Substitutions in a nanobody designed against a helix-turn-helix protein

The target was a helix-turn-helix domain-containing protein from Hyphomicrobiales.

Target sequence: MKPVPMLPDEIIRIKEAAFRAGVCVRTIRRWNQVHAIGRQSGAGAPLQISAIALEMVMEGDIAALERLRLNDRMHPDVRRYIDRVGVPL

Starting nanobody, numbered sequentially rather than by an antibody scheme: QVQLQESGGGLVQPGGSLRLSCAASGSSISNFLVGWYRQAPGKQRELVAAISSGGRTLYADSVKGRFTISRDNAKNTVYLQMNSLKPEDTAVYYCTAYDKAIRQYYWGQGTQVTVSS

The two are predicted to dock like this:
Amino acid sequence: MKPVPMLPDEIIRIKEAAFRAGVCVRTIRRWNQVHAIGRQSGAGAPLQISAIALEMVMEGDIAALERLRLNDRMHPDVRRYIDRVGVPL
Amino acid sequence: QVQLQESGGGLVQPGGSLRLSCAASGSSISNFLVGWYRQAPGKQRELVAAISSGGRTLYADSVKGRFTISRDNAKNTVYLQMNSLKPEDTAVYYCTAYDKAIRQYYWGQGTQVTVSS
């Protein structure tokens, strides 16, 4: 599964993702295995997580997540998450 | 809607201290996750500190032991006490509040902190 595309201001680290979601780091790793909400630039690099995709997973909105994966950021179903997080378009 | 206003930024010498404030208006943030981010020129925005409604905290490794986040729910205000400031702490500091019930983030306009001789 292709990792979701991310803009620099949307990237958060795994501890921050866990803190925002109110879950443990293991849960964030499991969500990444299932949904590919994160990426690594190489072995040993920190996992970069999409703050936008994190909100979609927490809401169970898989349709919006797949639109984001296709970089369909202008679609209203994706924009509502971008606007809620408050990142630049 | 919640509006956030940062204050307390400025120019300070290395080793100095500043206290940032983030006053919220529009509604109470007592049940929100609140925090501070910073962005230096040419760098990505990074988490500095966050505090949950229950009082749990998270700090970036680069600020642990030097910075303290706190909240005063009666004043609807979040604070960041910054001690032992270093030039690498120079950035625009943004307050954020997260309403977990509706998954809505609110961001302030930012306040400049400059640590220089």
């Amino acid at each position: 599964m292709k990792p979701v595309p991310m803009l620099p201001d949307e990237i958060i680290r795994i501890k921050e993702a866990a803190f925002r979601a109110g879950v443990c780091v293991r849960t964030i790793r499991r969500w990444n295995q299932v949904h590919a909400i994160g990426r690594q630039s190489g072995a040993g690099a920190p996992l970069q997580i999409s703050a936008i995709a994190l909100e979609m997973v927490m809401e169970g909105d898989i349709a919006a997540l797949e639109r984001l994966r296709l970089n369909d950021r202008m679609h209203p179903d994706v924009r509502r998450y971008i606007d809620r997080v408050g990142v630049p378009l | 809607q919640v509006q956030l206003q940062e204050s307390g930024g400025g120019l300070v010498q290395p080793g100095g201290s500043l206290r940032l404030s983030c006053a919220a208006s529009g509604s109470s943030i007592s049940n929100f996750l609140v925090g501070w981010y910073r962005q230096a020129p040419g760098k990505q925005r990074e988490l500095v500190a966050a505090i949950s409604s229950g009082g749990r905290t998270l700090y970036a490794d680069s600020v642990k032991g030097r910075f303290t986040i706190s909240r005063d729910n009666a004043k609807n205000t979040v604070y960041l006490q910054m001690n032992s400031l270093k030039p690498e702490d120079t950035a625009v500091y943004y307050c954020t509040a997260y309403d977990k019930a509706i998954r809505q983030y609110y961001w302030g306009q930012g306040t400049q902190v400059t640590v220089s001789s």

All structures and binding effects described here were predicted by computer, and none was measured.

The first candidate carried Tyr105Leu in the binder's CDR3 loop. The tyrosine had hydrogen-bonded to target Arg20 and lain against Arg20, Arg84 and Val85, while its backbone paired with that of Arg84. In the prediction, the substitution rendered the binder no more or less sticky toward the target, so the starting design remained the running best. Leucine kept the backbone bond and the Val85 contact, and binder Tyr98 now leaned on target Arg20. A smaller hydrophobic side chain apparently sufficed.

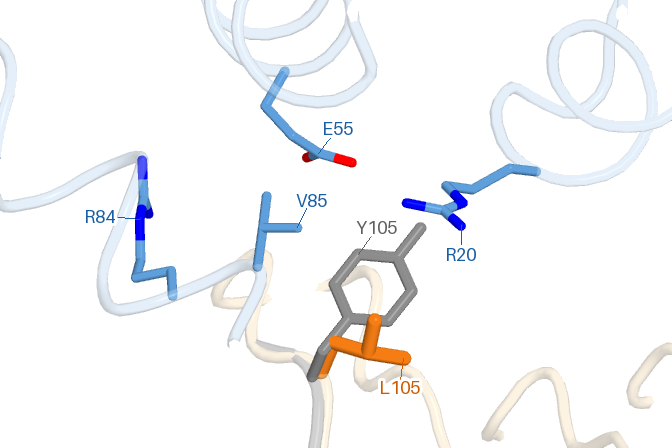
Tyr105Leu, with the old side chain in gray, the new one in orange, and target Arg20, Glu55, Arg84 and Val85 in blue. Throughout, dashed lines are the polar contacts of just the one model drawn; only those that persist from model to model count as bonds in the text.

Leu58Pro changed a CDR2 leucine that rested on target Phe19. With proline in place, the target was predicted to be engaged far worse than by the running best. No reliable binding arrangement emerged, so the new contacts were unknown. Proline has less reach than leucine and lacks a backbone NH, and it may have both uncovered Phe19 and distorted the binder's backbone.

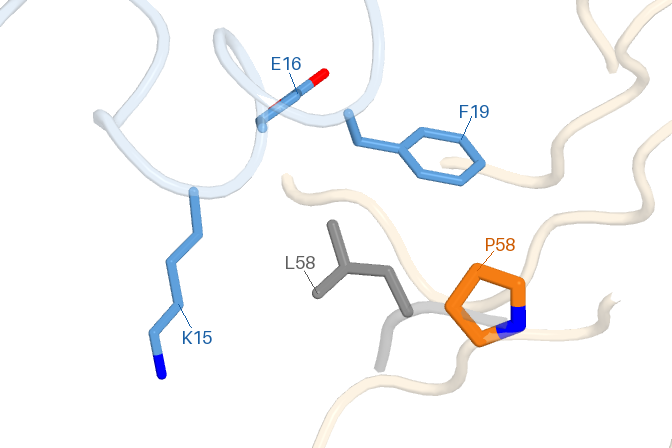
Leu58Pro beside target Lys15, Glu16 and Phe19.

Ala101Ser added a hydroxyl to a CDR3 residue that had no consistent contact with the target. This binder was expected to bind about as avidly as the running best, and the substitution was not kept. Serine found no lasting partner either, which probably explained the indifference.

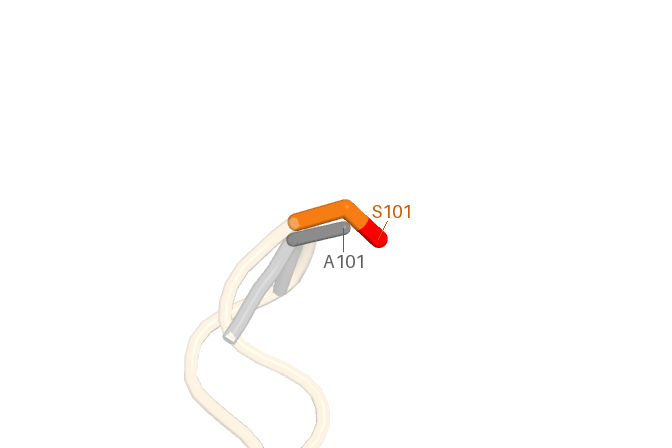
Ala101Ser, with no target residue near enough to be drawn.

Leu58Asp put an acid in place of the CDR2 leucine lying against target Phe19. The variant's modelled grip on the target loosened greatly, and leucine stayed. As with proline, the binder could not be placed on the target with confidence. A plausible reason was that a short, charged side chain is costly to remove from water and makes a poor cover for an aromatic ring.

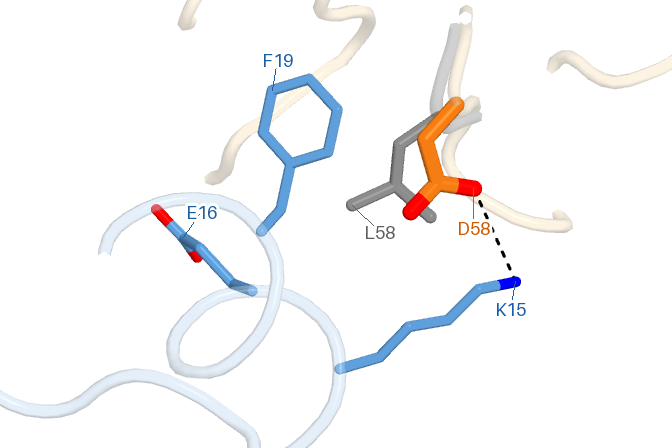
Leu58Asp beside target Lys15, Glu16 and Phe19.

Ile51Leu altered a CDR2 residue that only grazed target Phe19. The substitution rendered the binder stickier toward the target in the prediction, and this candidate became the running best. Leucine also merely grazed Phe19, so the contacts did not explain the gain. Moving the side chain's branch away from the backbone may have helped CDR2 settle.

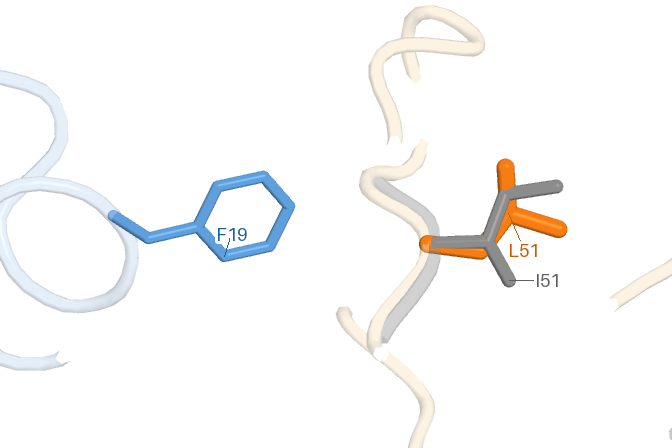
Ile51Leu near target Phe19.

On the Leu51 background, Tyr105Asn replaced the CDR3 ring that lay against target Arg20, Arg84 and Val85 with a small amide. The modelled target was then engaged worse than by the running best. Asparagine kept the backbone pairing with Arg84, touched Val85 and bonded to its backbone, but lost Arg20. Binder Ile102 and Gln104 also gave up contacts with target Arg84, and binder Arg103 lost its salt bridge to target Glu55 while nearing the like-charged Arg84. The loop seemed to need hydrophobic bulk here to stay seated.

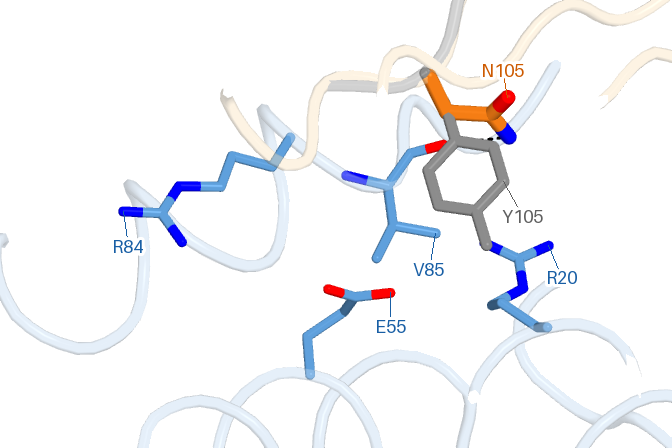
Tyr105Asn among target Arg20, Glu55, Arg84 and Val85.

Tyr105Phe removed only the hydroxyl from the same tyrosine, a hydrogen-bond partner of target Arg20. The binder was expected to bind about as avidly as the running best, which kept its tyrosine. Phenylalanine lost that bond but preserved the backbone pairing and the ring's contacts with target Arg20, Arg84 and Val85. This suggested that the hydroxyl contributed little.

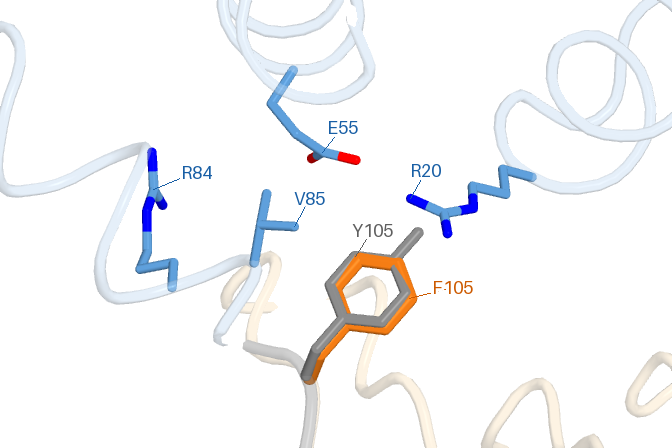
Tyr105Phe among target Arg20, Glu55, Arg84 and Val85.

Leu58Tyr introduced an aromatic ring where the CDR2 leucine met target Phe19. The computed grip loosened sharply, and the candidate was set aside. Tyrosine still touched Phe19, but over in CDR3, Ile102 and Gln104 lost contacts with target Arg84, and Tyr105 lost its bond to target Arg20. The larger side chain may have shifted the whole binder. Together with proline and aspartate, it suggested a site that was selective for shape as well as hydrophobicity.

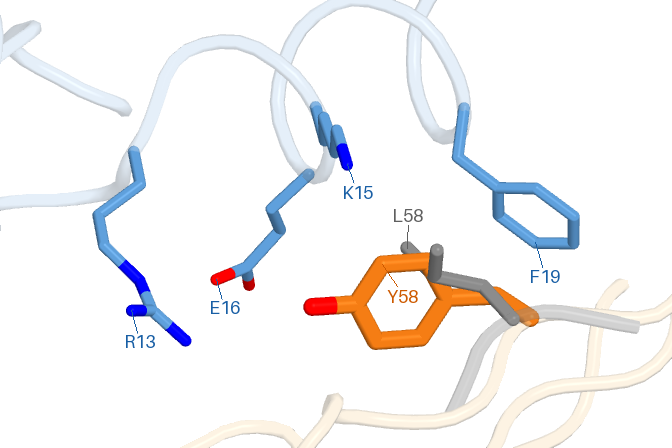
Leu58Tyr with target Arg13, Lys15, Glu16 and Phe19.

Leu33Thr changed a CDR1 leucine that also rested against target Phe19. This rendered the modelled binder neither more nor less sticky, and it was not carried forward. Threonine maintained the Phe19 contact, although hydrogen bonds vanished between binder Tyr98 and target Glu55 and between binder Tyr105 and target Arg20. Those bonds appeared dispensable in this setting.

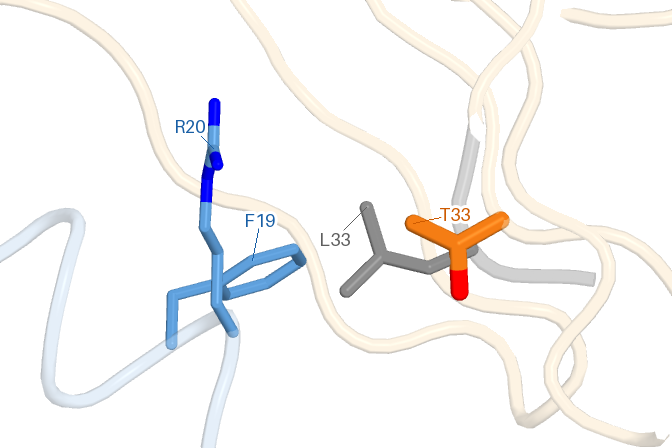
Leu33Thr beside target Phe19 and Arg20.

Gln104Arg replaced a CDR3 glutamine that lay along target Arg84 and hydrogen-bonded to its backbone. With arginine in place, the target was predicted to be engaged about as well as by the running best, so glutamine remained. Arginine only brushed target Asp83 and Arg84. The contacts did not show why this cost nothing, though a loose attraction to Asp83 might have compensated.

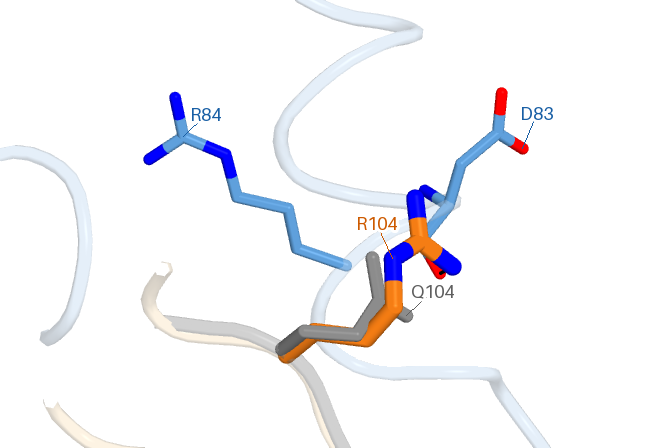
Gln104Arg beside target Asp83 and Arg84.

Tyr98Arg exchanged a CDR3 tyrosine that hydrogen-bonded to target Glu55. This binder was expected to bind more avidly than the running best and took its place, now carrying Ile51Leu/Tyr98Arg. Arginine formed a salt bridge with Glu55 and a hydrogen bond to the backbone of target Arg20. Engaging this patch more fully probably outweighed the costs, as binder Ile102 lost its backbone bond to target Arg84 and binder Arg103 drew close to that positive residue.

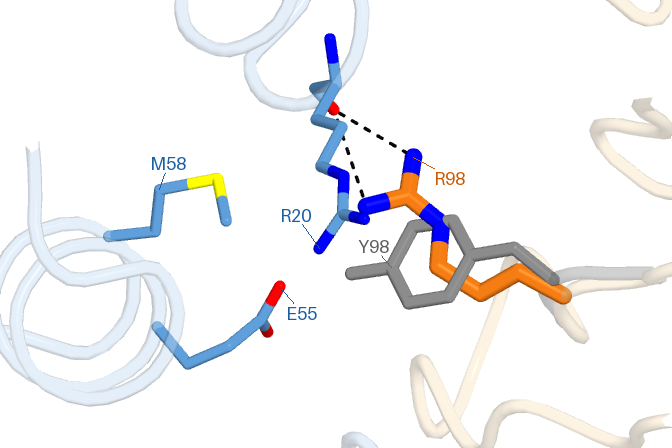
Tyr98Arg with target Arg20, Glu55 and Met58.

Gln104Asn shortened the CDR3 glutamine, which by now bonded to the backbones of target Asp83 and Arg84 while resting on Arg84. The predicted grip loosened, and the substitution was dropped. Asparagine made only glancing contact with Arg84. Binder Arg103 moved against that residue and lost its salt bridge to target Glu55. The same amide on a shorter stalk apparently could not reach the target backbone.

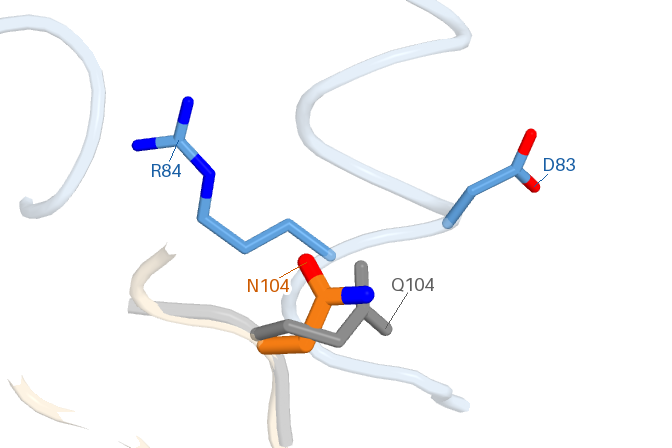
Gln104Asn beside target Asp83 and Arg84.

Tyr105Glu placed an acid where the CDR3 ring met target Arg20, Arg84 and Val85. In the prediction, this rendered the binder far less sticky than the running best. Glutamate did form a salt bridge with Arg20, and it kept the backbone pairing and the Val85 contact. However, it no longer lay along either arginine, and binder Gln104 lost its bond to the backbone of target Arg84. Charge pairing seemingly could not repay the loss of nonpolar surface and the cost of partly burying a carboxylate.

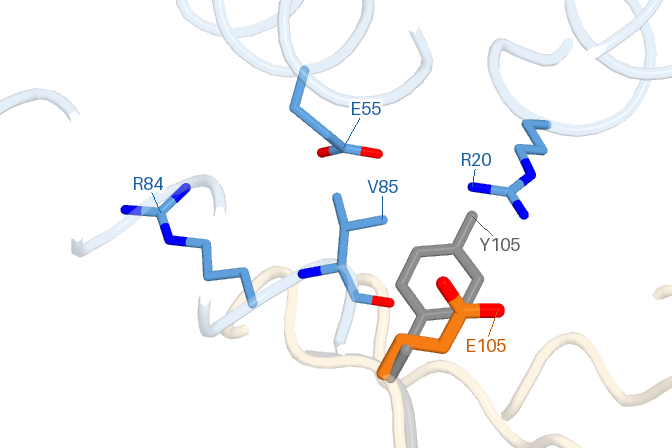
Tyr105Glu among target Arg20, Glu55, Arg84 and Val85.

Leu51Val shrank the CDR2 residue at the fringe of target Phe19. With valine in place, the target was computed to be engaged worse than by the running best, and leucine was retained. The contact stayed marginal and offered no explanation. Valine and isoleucine both branch at the beta carbon and both trailed leucine, which hinted at a shape preference within the binder itself.

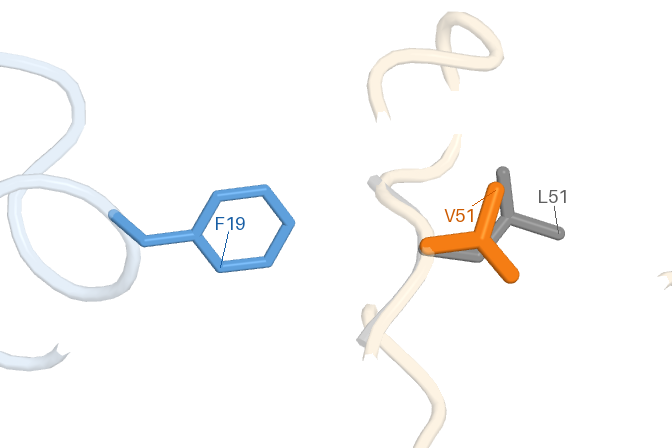
Leu51Val near target Phe19.

Leu33Ile swapped the CDR1 leucine on target Phe19 for its isomer. The binder was expected to bind less avidly than the running best and was discarded. Isoleucine still met Phe19, while binder Tyr105 switched its hydrogen bond from target Arg20 to Glu55. The cause was unclear, because threonine is also beta-branched and had lost the Arg20 bond without penalty, albeit in an earlier running best.

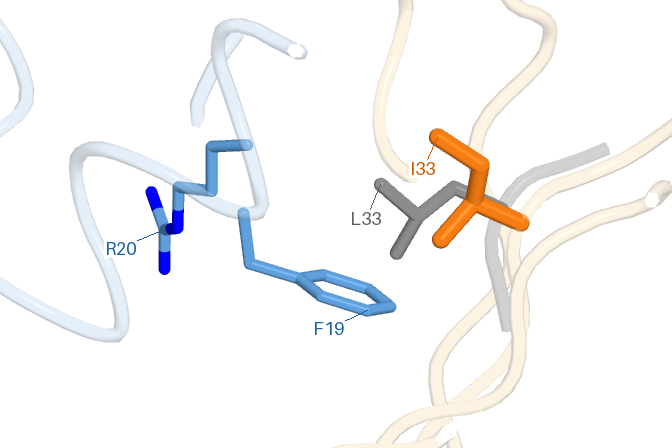
Leu33Ile beside target Phe19 and Arg20.

Gln104Trp put a bulky ring in place of the CDR3 amide that bonded to the backbones of target Asp83 and Arg84. The modelled grip loosened, leaving the running best unchanged. Tryptophan lay against both residues without bonding to them. Binder Arg103 lost a salt bridge to target Glu59, and binder Tyr105 traded its bond to target Arg20 for one to Glu55. Since arginine had been tolerated and asparagine had not, the position seemed to suit a long, flexible, polar side chain.

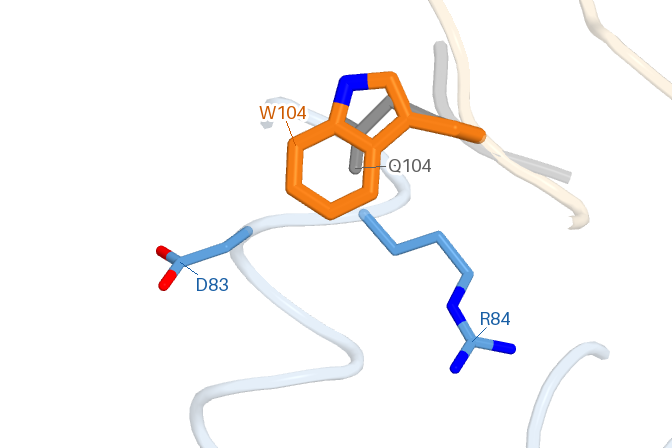
Gln104Trp beside target Asp83 and Arg84.

Ile102Tyr enlarged a CDR3 residue that scarcely reached target Arg84. It rendered the binder less sticky in the prediction and was not adopted. Tyrosine made no firmer contact, while binder Arg103 lost its salt bridges to target Glu55 and Glu59, and binder Tyr105 again turned from target Arg20 to Glu55. The harm was probably indirect, passed along the loop to residues that did touch the target.

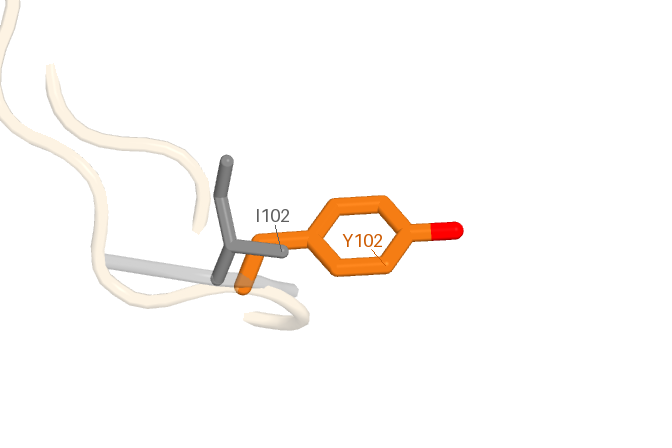
Ile102Tyr, with no target residue near enough to be drawn.

Arg98Ile removed the CDR3 arginine that paired with target Glu55 and bonded to the backbone of target Arg20. With isoleucine in place, the target was predicted to be engaged better than by the running best, and the substitution was carried forward. Isoleucine nestled against Arg20. Binder Arg103 took over the bond to the Arg20 backbone and settled against Glu55, to which binder Tyr105 also gained a hydrogen bond. Arg103 escaped the like charge of target Arg84 too, although it lost its bridge to target Glu59, and binder Gln104 lost its bond to target Asp83. A compact hydrophobic residue may have left room for Arg103 to do the polar work that Arg98 had done.

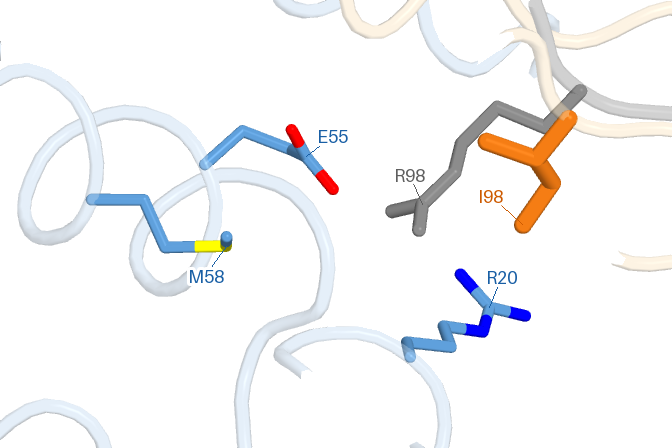
Arg98Ile with target Arg20, Glu55 and Met58.

Arg103Lys changed the CDR3 arginine that bonded to the backbone of target Arg20, formed a salt bridge with Glu55 and lay against Glu55, Met58 and Arg84. This binder was expected to bind far less avidly than the running best. Lysine kept only the Arg84 contact. Binder Ile98 came away from target Arg20, binder Gln104 no longer rested on target Arg84, and binder Lys64 approached the like-charged target Lys15. A new bond from binder Lys100 to the target's Arg20 backbone did not make up the difference. The site probably depended on arginine's flat guanidinium group and its spread of hydrogen-bond donors, beyond positive charge alone.

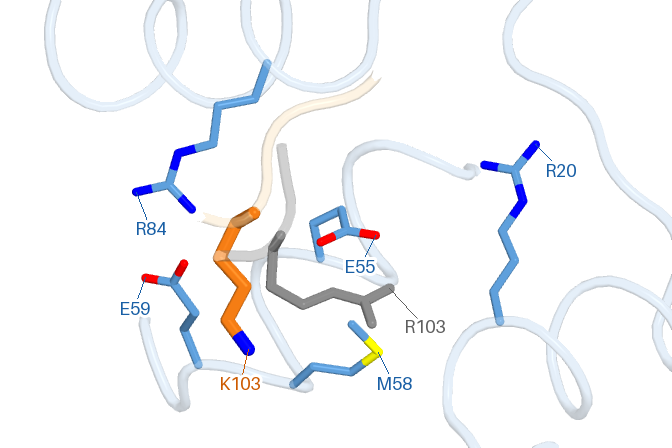
Arg103Lys with target Arg20, Glu55, Met58, Glu59 and Arg84.

The best design overall carried Ile51Leu/Tyr98Ile. It was predicted to bind far better than the starting nanobody, and its interface was modelled with confidence.

Final sequence: QVQLQESGGGLVQPGGSLRLSCAASGSSISNFLVGWYRQAPGKQRELVAALSSGGRTLYADSVKGRFTISRDNAKNTVYLQMNSLKPEDTAVYYCTAIDKAIRQYYWGQGTQVTVSS

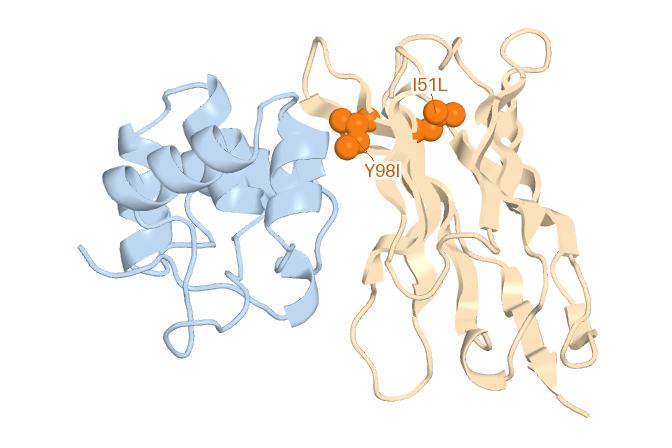
The whole final complex, with the target in pale blue, the binder in pale orange and the side chains of Ile51Leu/Tyr98Ile as orange spheres.

Taken together, the predictions favored a binder that surrounded target Phe19 with CDR1 and CDR2, using Leu33, Ala50, Ser52, Arg56 and Leu58. Position 58 called for leucine, with proline, aspartate and tyrosine all faring far worse. Position 33 accepted threonine but not isoleucine, and position 51 preferred leucine to beta-branched residues despite hardly meeting the target. The framework contributed as well, though it was never varied: binder Tyr37 bonded to target Glu16 and Arg20, binder Leu47 and Gln44 touched target Glu16 and Pro8 respectively, and binder Trp107 bonded to the backbone of target Val85.

Across target Arg20, Glu55, Met58, Arg84 and Val85, the predictions favored a CDR3 with compact, hydrophobic isoleucine at 98, arginine at 103 and a long polar residue such as glutamine at 104. Position 105 needed hydrophobic bulk, supplied by tyrosine, phenylalanine or leucine, with its backbone paired to target Arg84. The choices to avoid were tyrosine at 102, lysine at 103, asparagine or tryptophan at 104, and asparagine or glutamate at 105. Even on this highly charged surface, predicted binding seemed to depend more on close nonpolar fit and a well-placed arginine than on adding salt bridges.